# Editing a nanobody against an SCP2 domain-containing protein

The starting design was a 116-residue nanobody with no dependable modelled position on its target, an SCP2 domain-containing protein from a Gemmatimonadota bacterium. All structures and effects on binding described here came from computer prediction, and none was measured.

Target sequence: MLQVLSLRGLLEAIAPELTERLRKAKQATGEIGLRVRGETVGLAWDGERLTVGEGKGDWVEIGQDGVMKMVLGLVPVEQVVEGEREDVAMLRAAFPVQGTATGVWG

Starting nanobody: EVQLVESGGGLVQAGGSLRLFCAASGFTLSSYLSAWLRQAPGKRREWVALILSNGGTLYADSVKDRFTISRDNAKNTVSLQMNSLKPEDTAIYFCARRDEDYQLLWGQGTQVTVSS

The two are predicted to dock like this:
């Protein structure tokens, strides 16, 4: 059984899902780094595939709890990115908000 | 109809163990990301553990090395083994999953109470 131990490992594992969302959204090419507790992982979108790498360019800070909320779609990306960043369109497209339950909700 | 039903909660002494189960109906769990969330009284709902469709797992720092998420594809269940329980782990635990339309579904939850 594979254990995901890092931000990079998590993003690599879900990269195919993120690629599909970015492709359907026809997202403009770009790249952005995610920094969580000092670890930076880069997301590079070339219009066809999302590549996970070392994050050598611009980046946004996200708390560890925030990154999981983003991955699970619990809140908008803007609520978990630290600072006032308006250049998160790629992240918004890759991590849309989810919150509508179709079953029992406690 | 799509449903998630949590079970296995209860009262346990600090240091003890519990195993929670999440039974899915109306869909195949292995096709989706699944997670355990929890909500303590007066606090926001927080994530605990997740398991990806490919079997990869990730844990919140507060439960790392104490909790283990696993999936039984034959039974269409996800479980959470909780060891070395602390009073801080007291919460309602929810099983959640994310489908191909990126909607998040939760169950009713199961109460876990850890006494000191």
């Amino acid at each position: 059984m594979l254990q995901v131990l890092s931000l990079r490992g998590l993003l690599e594992a879900i990269a195919p899902e993120l690629t599909e969302r970015l492709r359907k959204a026809k997202q403009a090419t770009g790249e952005i780094g995610l920094r969580v507790r000092g670890e930076t992982v880069g997301l590079a979108w070339d219009g066809e595939r999302l590549t996970v790498g070392e994050g050598k360019g611009d980046w946004v800070e996200i708390g560890q709890d925030g990154v999981m909320k983003m991955v699970l779609g619990l809140v908008p990306v803007e609520q978990v990115v630290e600072g006032e960043r308006e250049d998160v369109a790629m992240l918004r497209a890759a991590f849309p908000v989810q919150g509508t339950a179709t079953g029992v909700w406690g | 109809e799509v449903q998630l039903v949590e079970s296995g909660g209860g009262l346990v002494q600090a240091g003890g163990s519990l195993r929670l189960f999440c039974a899915a109906s109306g869909f195949t769990l292995s096709s989706y990301l699944s997670a355990w969330l929890r909500q303590a009284p007066g606090k926001r709902r927080e994530w605990v553990a997740l398991i990806l469709s490919n079997g990869g797992t990730l844990y919140a720092d507060s439960v790392k090395d104490r909790f283990t998420i696993s999936r039984d594809n034959a039974k269409n269940t996800v479980s959470l083994q909780m060891n070395s329980l602390k009073p801080e782990d007291t919460a309602i635990y929810f099983c959640a999953r994310r489908d191909e339309d990126y909607q998040l579904l939760w169950g009713q939850g199961t109460q876990v109470t850890v006494s000191s």

Numbering runs sequentially along each chain and follows no antibody scheme. Target residues are always labelled as such, and all others belong to the nanobody.

1. The first round made T57I+R98K+Q103R, in CDR2 and CDR3, where the unsettled pose left no contacts to assign. Predicted binding was much stronger, and this became the best design so far. I57 lay against target L2 and formed backbone hydrogen bonds with target Q3 and L5. K98 made a salt bridge with target E17 and a hydrogen bond to the backbone of target V71, despite the nearby positive charge of target R21. R103 had no consistent partner. The gain plausibly came from anchoring two loops, though no edit was tested alone.

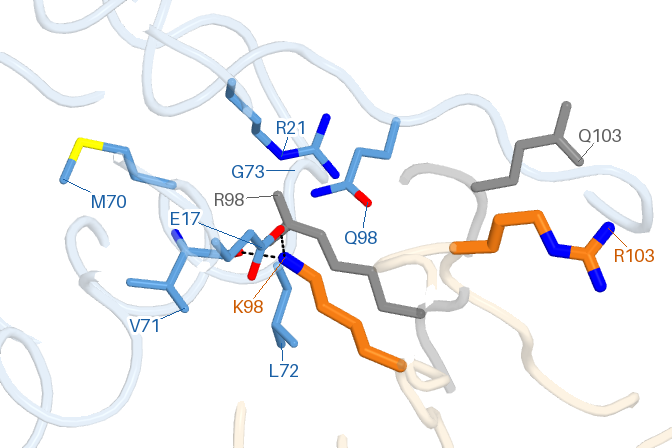
R98K and Q103R are shown near target E17, R21 and V71, with old side chains gray, new ones orange and target residues blue. Only one of the repeated predictions is pictured each time, with dashes for its possible hydrogen bonds; the text goes by what most predictions agree on, which may be fewer bonds.

2. Next came G55L+L58G+Y102K. G55 had hydrogen-bonded to target Q3, backbone to backbone, and L58 had touched target M68. Y102 had rested on target E17 and E20, with its backbone bonded to target R21. The variant was a far poorer predicted binder and could not be placed reliably. Losing a leucine and an aromatic ring may have stripped contact from both loops.

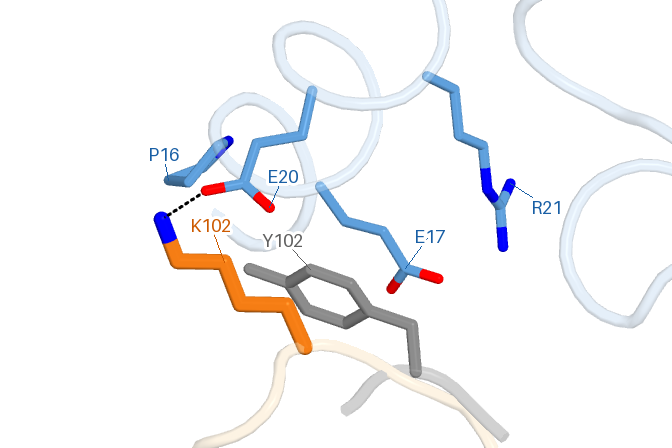
Y102K is shown with target P16, E17, E20 and R21.

3. Y32L+G56Y+K98V changed both residues that made polar bonds to the side chain of target E17. Y32, in CDR1, had also leaned on target I14, while G56 had grazed target Q3 and L5. Predicted affinity was much lower, and no clear pose emerged. Leucine and valine can offer a carboxylate neither a hydrogen bond nor a countercharge, which was one likely cost.

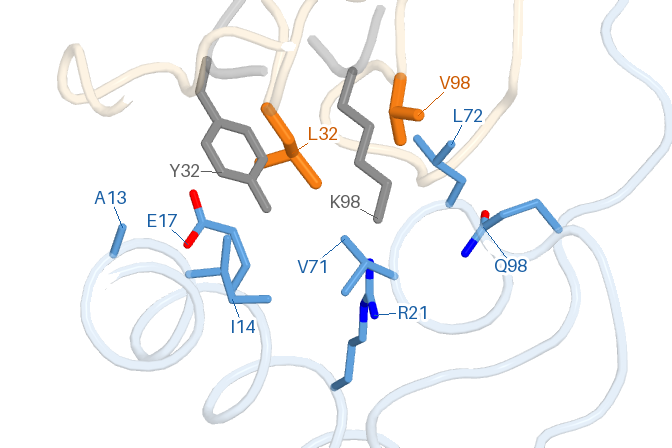
K98V and Y32L are shown with target I14, E17, R21 and V71.

4. In L33T+N54V+G55R, L33 had brushed target V71 and L72, N54 had brushed target M1 and A13, and G55 had bonded to target Q3. The modelled interface deteriorated sharply. R55 reached target M1 and L2, but T33 and V54 found no regular partners. The nanobody shifted, and Y32 and K98 lost their packing against target E17, which the new contacts apparently could not offset.

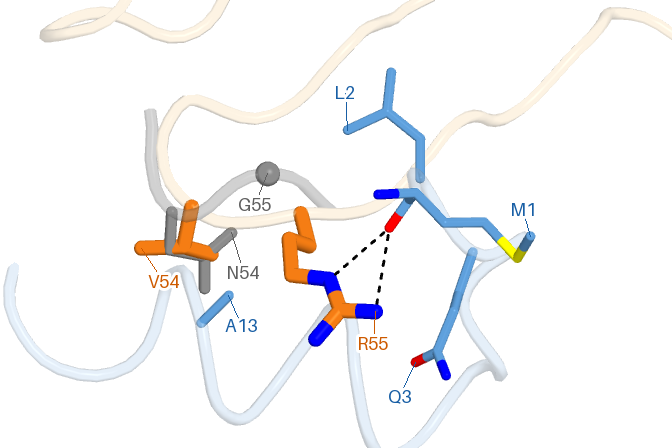
G55R and N54V are shown with target M1, L2, Q3 and A13.

5. L33P+L50V+Y102F altered lightly engaged L33, L50 beside target M68, and Y102 beside target E17 and E20. Predicted binding was much weaker. V50 and F102 kept their predecessors' contacts, but P33 had none, and Y32 no longer lay against target I14 and E17. Proline may have distorted CDR1 next to that tyrosine.

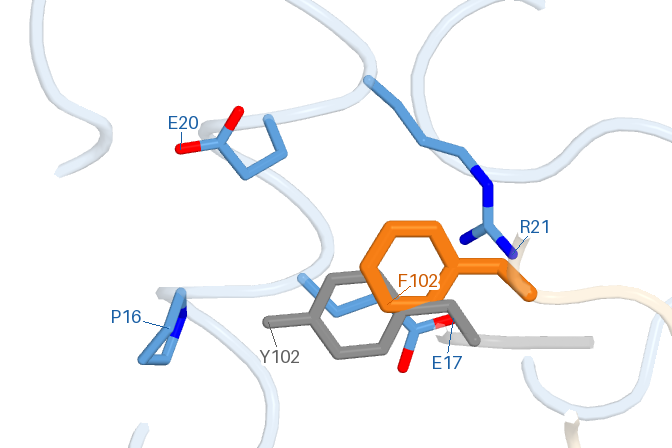
Y102F is shown with target P16, E17, E20 and R21.

6. Y32R+L33I+I57T replaced the tyrosine on target I14 and E17, its neighbor, and the isoleucine on target L2. This was a much poorer predicted binder. R32 made no lasting contact, although its charge might have seemed suited to target E17, and I33 made only glancing ones. T57 kept the backbone bonds and added a hydrogen bond to target Q3, but left target L2. The lost packing probably mattered more than the extra bond.

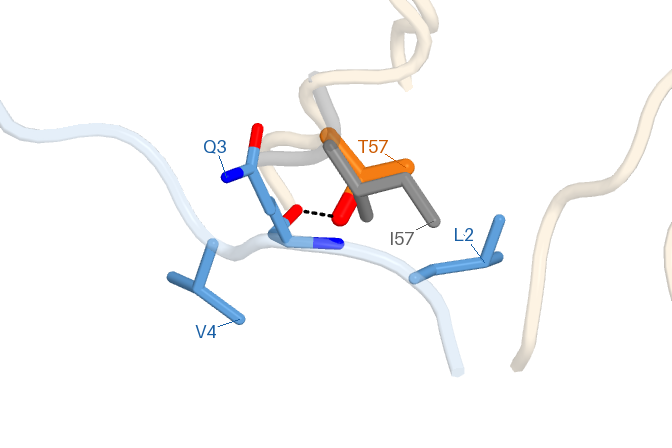
I57T is shown with target L2, Q3 and V4.

7. N54G+K98R+Y102F edited the marginal N54 and two CDR3 residues that had met target E17. Predicted affinity was lower. G54 had no steady contact, and R98 kept the salt bridge and the bond to target V71. However, the pose moved, F102 settled against target R21, F95, P96 and Q98, and Y32 lost its packing. Keeping the charge at position 98 was apparently not enough to preserve the surrounding fit.

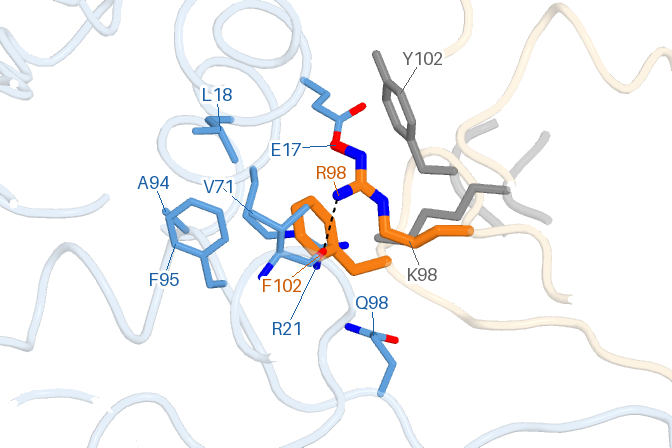
Y102F and K98R are shown with target E17, R21, F95 and Q98, with the old binder laid onto the new pose.

8. I57T+K98T+Y102F changed the residues that had touched target L2, bridged to target E17 and rested on target E20. Predicted binding was far weaker, with no trustworthy placement. Threonine is less hydrophobic than isoleucine and lacks lysine's reach and charge, so both loops may have lost their hold.

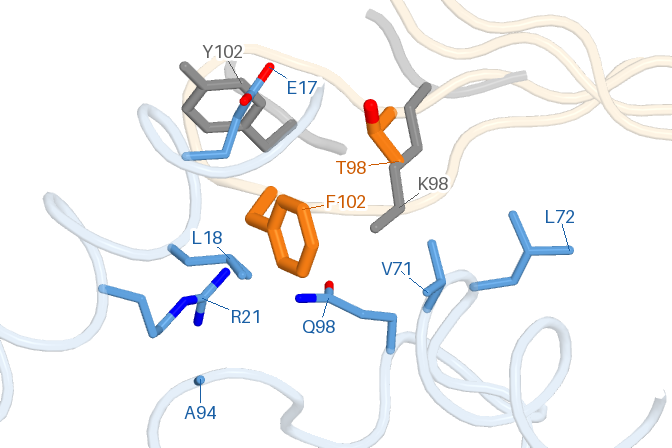
Y102F and K98T are shown with target E17, R21, V71 and Q98.

9. Before L58D+Y102N+L104M, the three positions had contacted target M68, target E17 and E20, and target Q98, respectively. The modelled interface deteriorated greatly, leaving the pose uncertain. Aspartate would bring a charge near a hydrophobic surface, and asparagine would cover less than the ring did, though neither explanation could be checked.

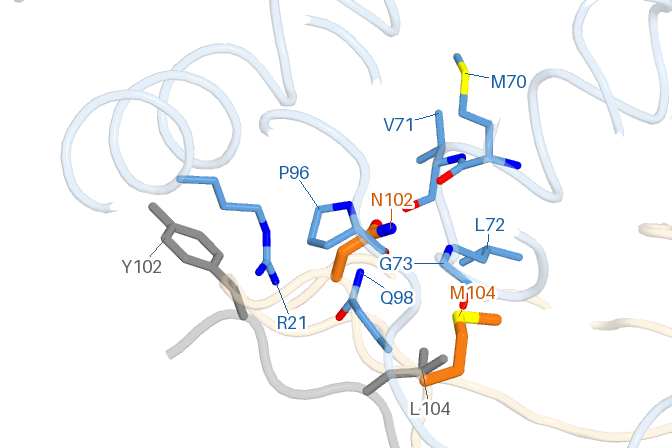
Y102N and L104M are shown with target R21, L72 and Q98, with the variant laid onto the earlier design's pose.

10. L29F+L50N+L52F replaced three leucines. L29 had no regular partner, L50 had touched target M68, and L52 had touched target L5. The modelled interface improved, and the variant became the best design so far, with all three edits carried forward. F52 spread across target L5, L10, A13 and I14, while N50 stayed on target M68 and F29 remained unengaged. Elsewhere, W47 gained target L72 and I51 gained target L2. A broad ring covering a hydrophobic patch was the likeliest reason, although its share was not isolated.

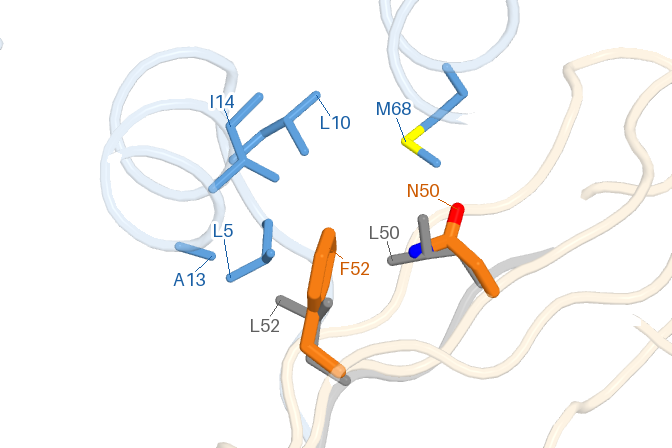
L52F and L50N are shown with target L5, L10, A13, I14 and M68.

11. Y32Q+G55P+L104E changed the tyrosine on target I14 and E17, the glycine bonded to target Q3, and a leucine now just skimming target L72 and Q98. Predicted affinity was far lower, and the complex had no reliable arrangement. Glutamine lacks the ring's flat surface, while proline restricts the backbone and has no amide hydrogen, so either could have broken an anchor.

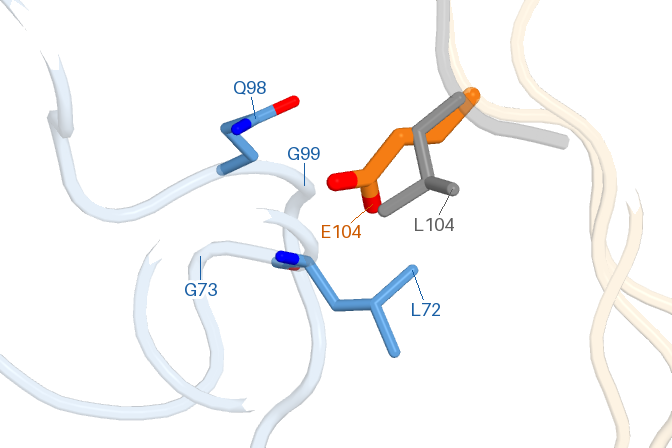
L104E is shown with target L72, G73, Q98 and G99, with the variant laid onto the earlier design's pose.

12. N50L+I57T+K98R restored three starting residues. N50 had touched target M68, I57 had touched target L2, and K98 had bonded to target E17, V71 and Q98. The result was a far poorer predicted binder without a settled pose. Since leucine at position 50 had been tolerated earlier, the reversions at 57 and 98 were the stronger suspects.

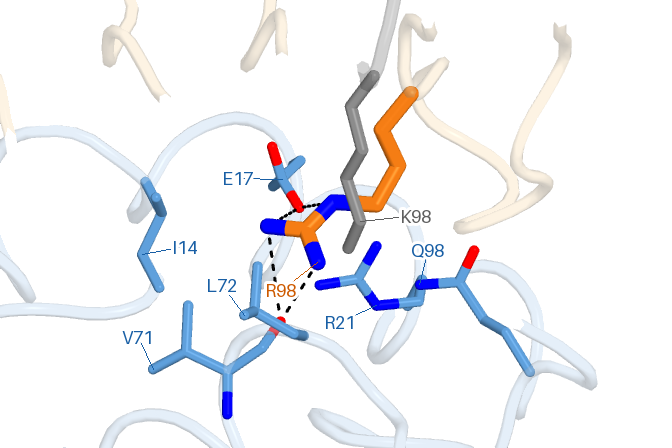
K98R is shown with target E17, R21, V71 and Q98.

13. L33R+F52Y+L58P involved L33, at the fringe of target M68, V71 and L72, and the hydrophobic pair F52 and L58, which had shared target L5 and L10. Predicted binding was much weaker, and the nanobody could not be positioned with confidence. A charge and a hydroxyl may have suited these nonpolar surfaces poorly, and proline may have disturbed the backbone pairing next door.

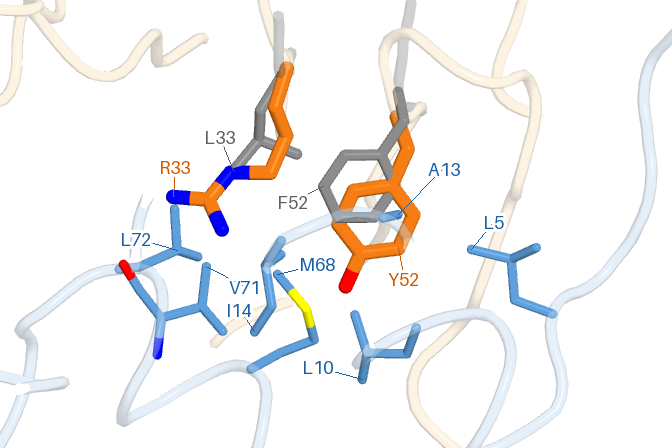
F52Y and L33R are shown with target L5, L10, I14, M68 and L72, with the variant laid onto the earlier design's pose.

14. L33W+L58V+Y102F edited the same fringe leucine, L58 on target L5, L10 and M68, and Y102 on target P16, E17 and E20. The modelled interface deteriorated markedly. W33 reached target L72, but V58 kept only target L5. The pose shifted, F102 lacked the backbone bond to target R21, and Y32 lost its hydrogen bond to target E17. The bulky tryptophan may have pushed the nanobody out of position.

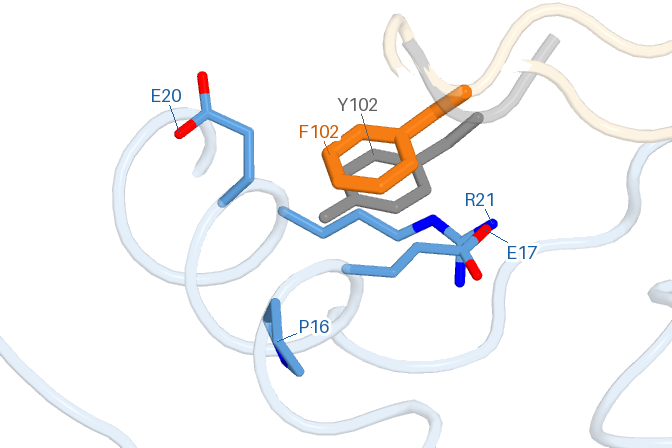
Y102F is shown with target P16, E17, E20 and R21.

15. In G55T+L58F+L104N, the old residues had bonded to target Q3, contacted target L5, L10 and M68, and skimmed target L72 and Q98, respectively. Predicted affinity was much lower. F58 touched target V4, L5, S6 and L10, and N104 hydrogen-bonded to target L72 and Q98. Yet T55 lacked the bond to target Q3, and A35 and W47 came off target L72. The new contacts seemingly did not repay those losses.

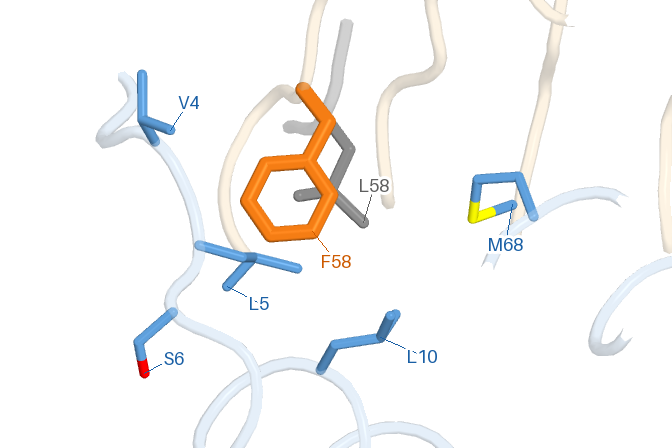
L58F is shown with target V4, L5, S6, L10 and M68.

16. L33Q+Y59R+Y102F replaced the peripheral L33, a tyrosine that had grazed target V4, and the tyrosine on target P16, E17 and E20. Predicted binding was weaker. Q33 touched the target only lightly, R59 had no stable partner, and F102 kept most of the old contacts. Y32 lost its hydrogen bond to target E17 and I51 left target L2, suggesting that the cost was indirect.

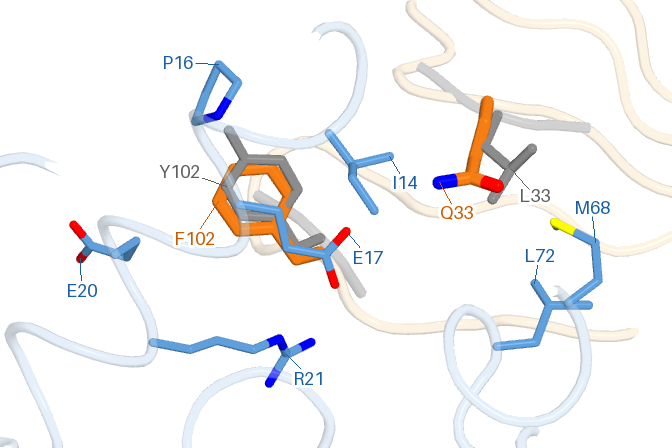
Y102F and L33Q are shown with target I14, E17, E20, R21 and L72.

17. F52Y+N54D+Y59I changed the ring on target L5, L10, A13 and I14, plus two residues that had only brushed target M1, A13 and V4. The variant was a much poorer predicted binder. Y52 no longer touched target A13, D54 and I59 were unengaged, and N50 left target M68. The hydroxyl may have fitted the hydrophobic patch badly, but these modest changes did not fully explain so large a drop.

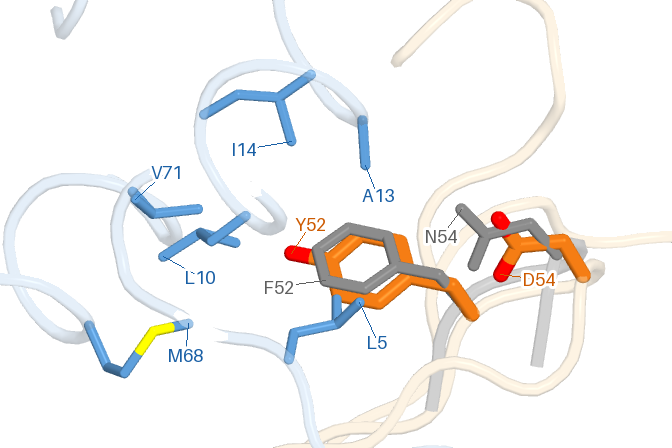
F52Y and N54D are shown with target L5, L10, A13, I14 and M68.

18. L58N+E100K+L105R replaced the leucine on target L5, L10 and M68 and two CDR3 residues without regular partners. Predicted affinity was higher, and all three edits were kept in the new best design so far. N58 hydrogen-bonded to the backbone of target L5 while still touching target L10, and I57 and Y59 settled against target V4. R105 rested on target T102, to which W106 gained a hydrogen bond, and K100 stayed free. The interface probably benefited from extending along both ends of the target chain, although the edits' contributions could not be separated.

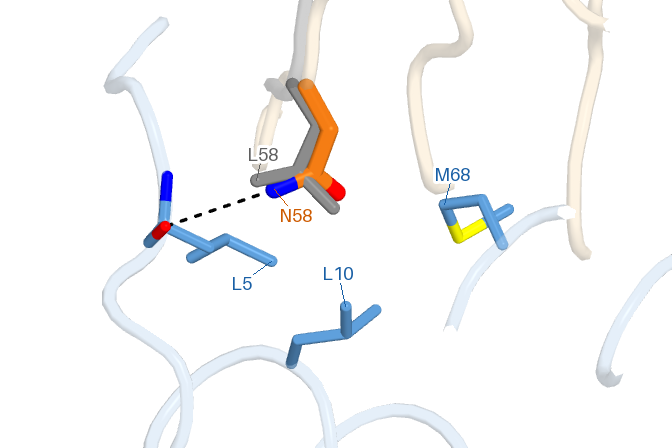
L58N is shown with target L5, L10 and M68.

19. G56K+K98R+Y102N altered the glycine near target Q3 and L5, the lysine bridged to target E17, and the tyrosine on target E17 and E20. Predicted binding was far weaker, and no dependable pose remained. A side chain at position 56 may have strained the CDR2 turn while the other edits loosened CDR3.

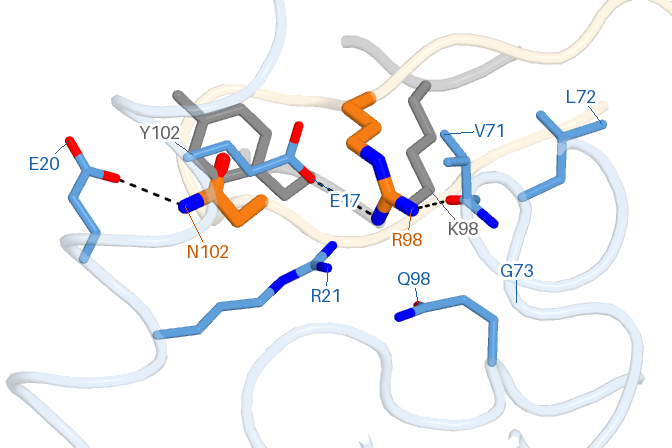
K98R and Y102N are shown with target E17, E20, R21, V71 and Q98.

The best design overall came from round 18 and carried T57I+R98K+Q103R, L29F+L50N+L52F and L58N+E100K+L105R. It was a far better predicted binder than the start, with a confidently modelled interface.

Final nanobody: EVQLVESGGGLVQAGGSLRLFCAASGFTFSSYLSAWLRQAPGKRREWVANIFSNGGINYADSVKDRFTISRDNAKNTVSLQMNSLKPEDTAIYFCARKDKDYRLRWGQGTQVTVSS

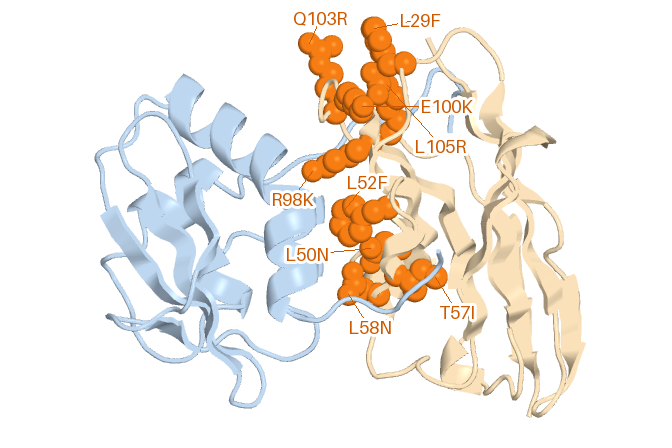
The whole final complex is shown with the target pale blue, the binder pale orange and the side chains that differ from the start as orange spheres.

What the predictions favored against this target was backbone pairing at both ends of its chain, with hydrophobic cover and selected polar bonds between them. G55 and I57 paired with target Q3 and L5, while L104 and W106 paired with target T100 and T102. Position 57 appeared to want a hydrophobic side chain for target L2 and V4, and position 52 a nonpolar ring for target L5, L10, A13 and I14. At position 58, a neutral amide could bond to the target backbone. A35, L37, W47 and N50 covered the region around target M68, L72 and L74. On the helix bearing target E17, the favored set was tyrosine at 32, lysine at 98 and tyrosine at 102.

The predictions argued against giving side chains to G55 or G56, replacing L33 or L104, and even the conservative-looking edits F52Y, K98R and Y102F, as well as the reversion I57T. Every variant carrying one of these was a poorer predicted binder. Because edits always came in threes, these preferences were patterns across rounds, and none was established for a single residue.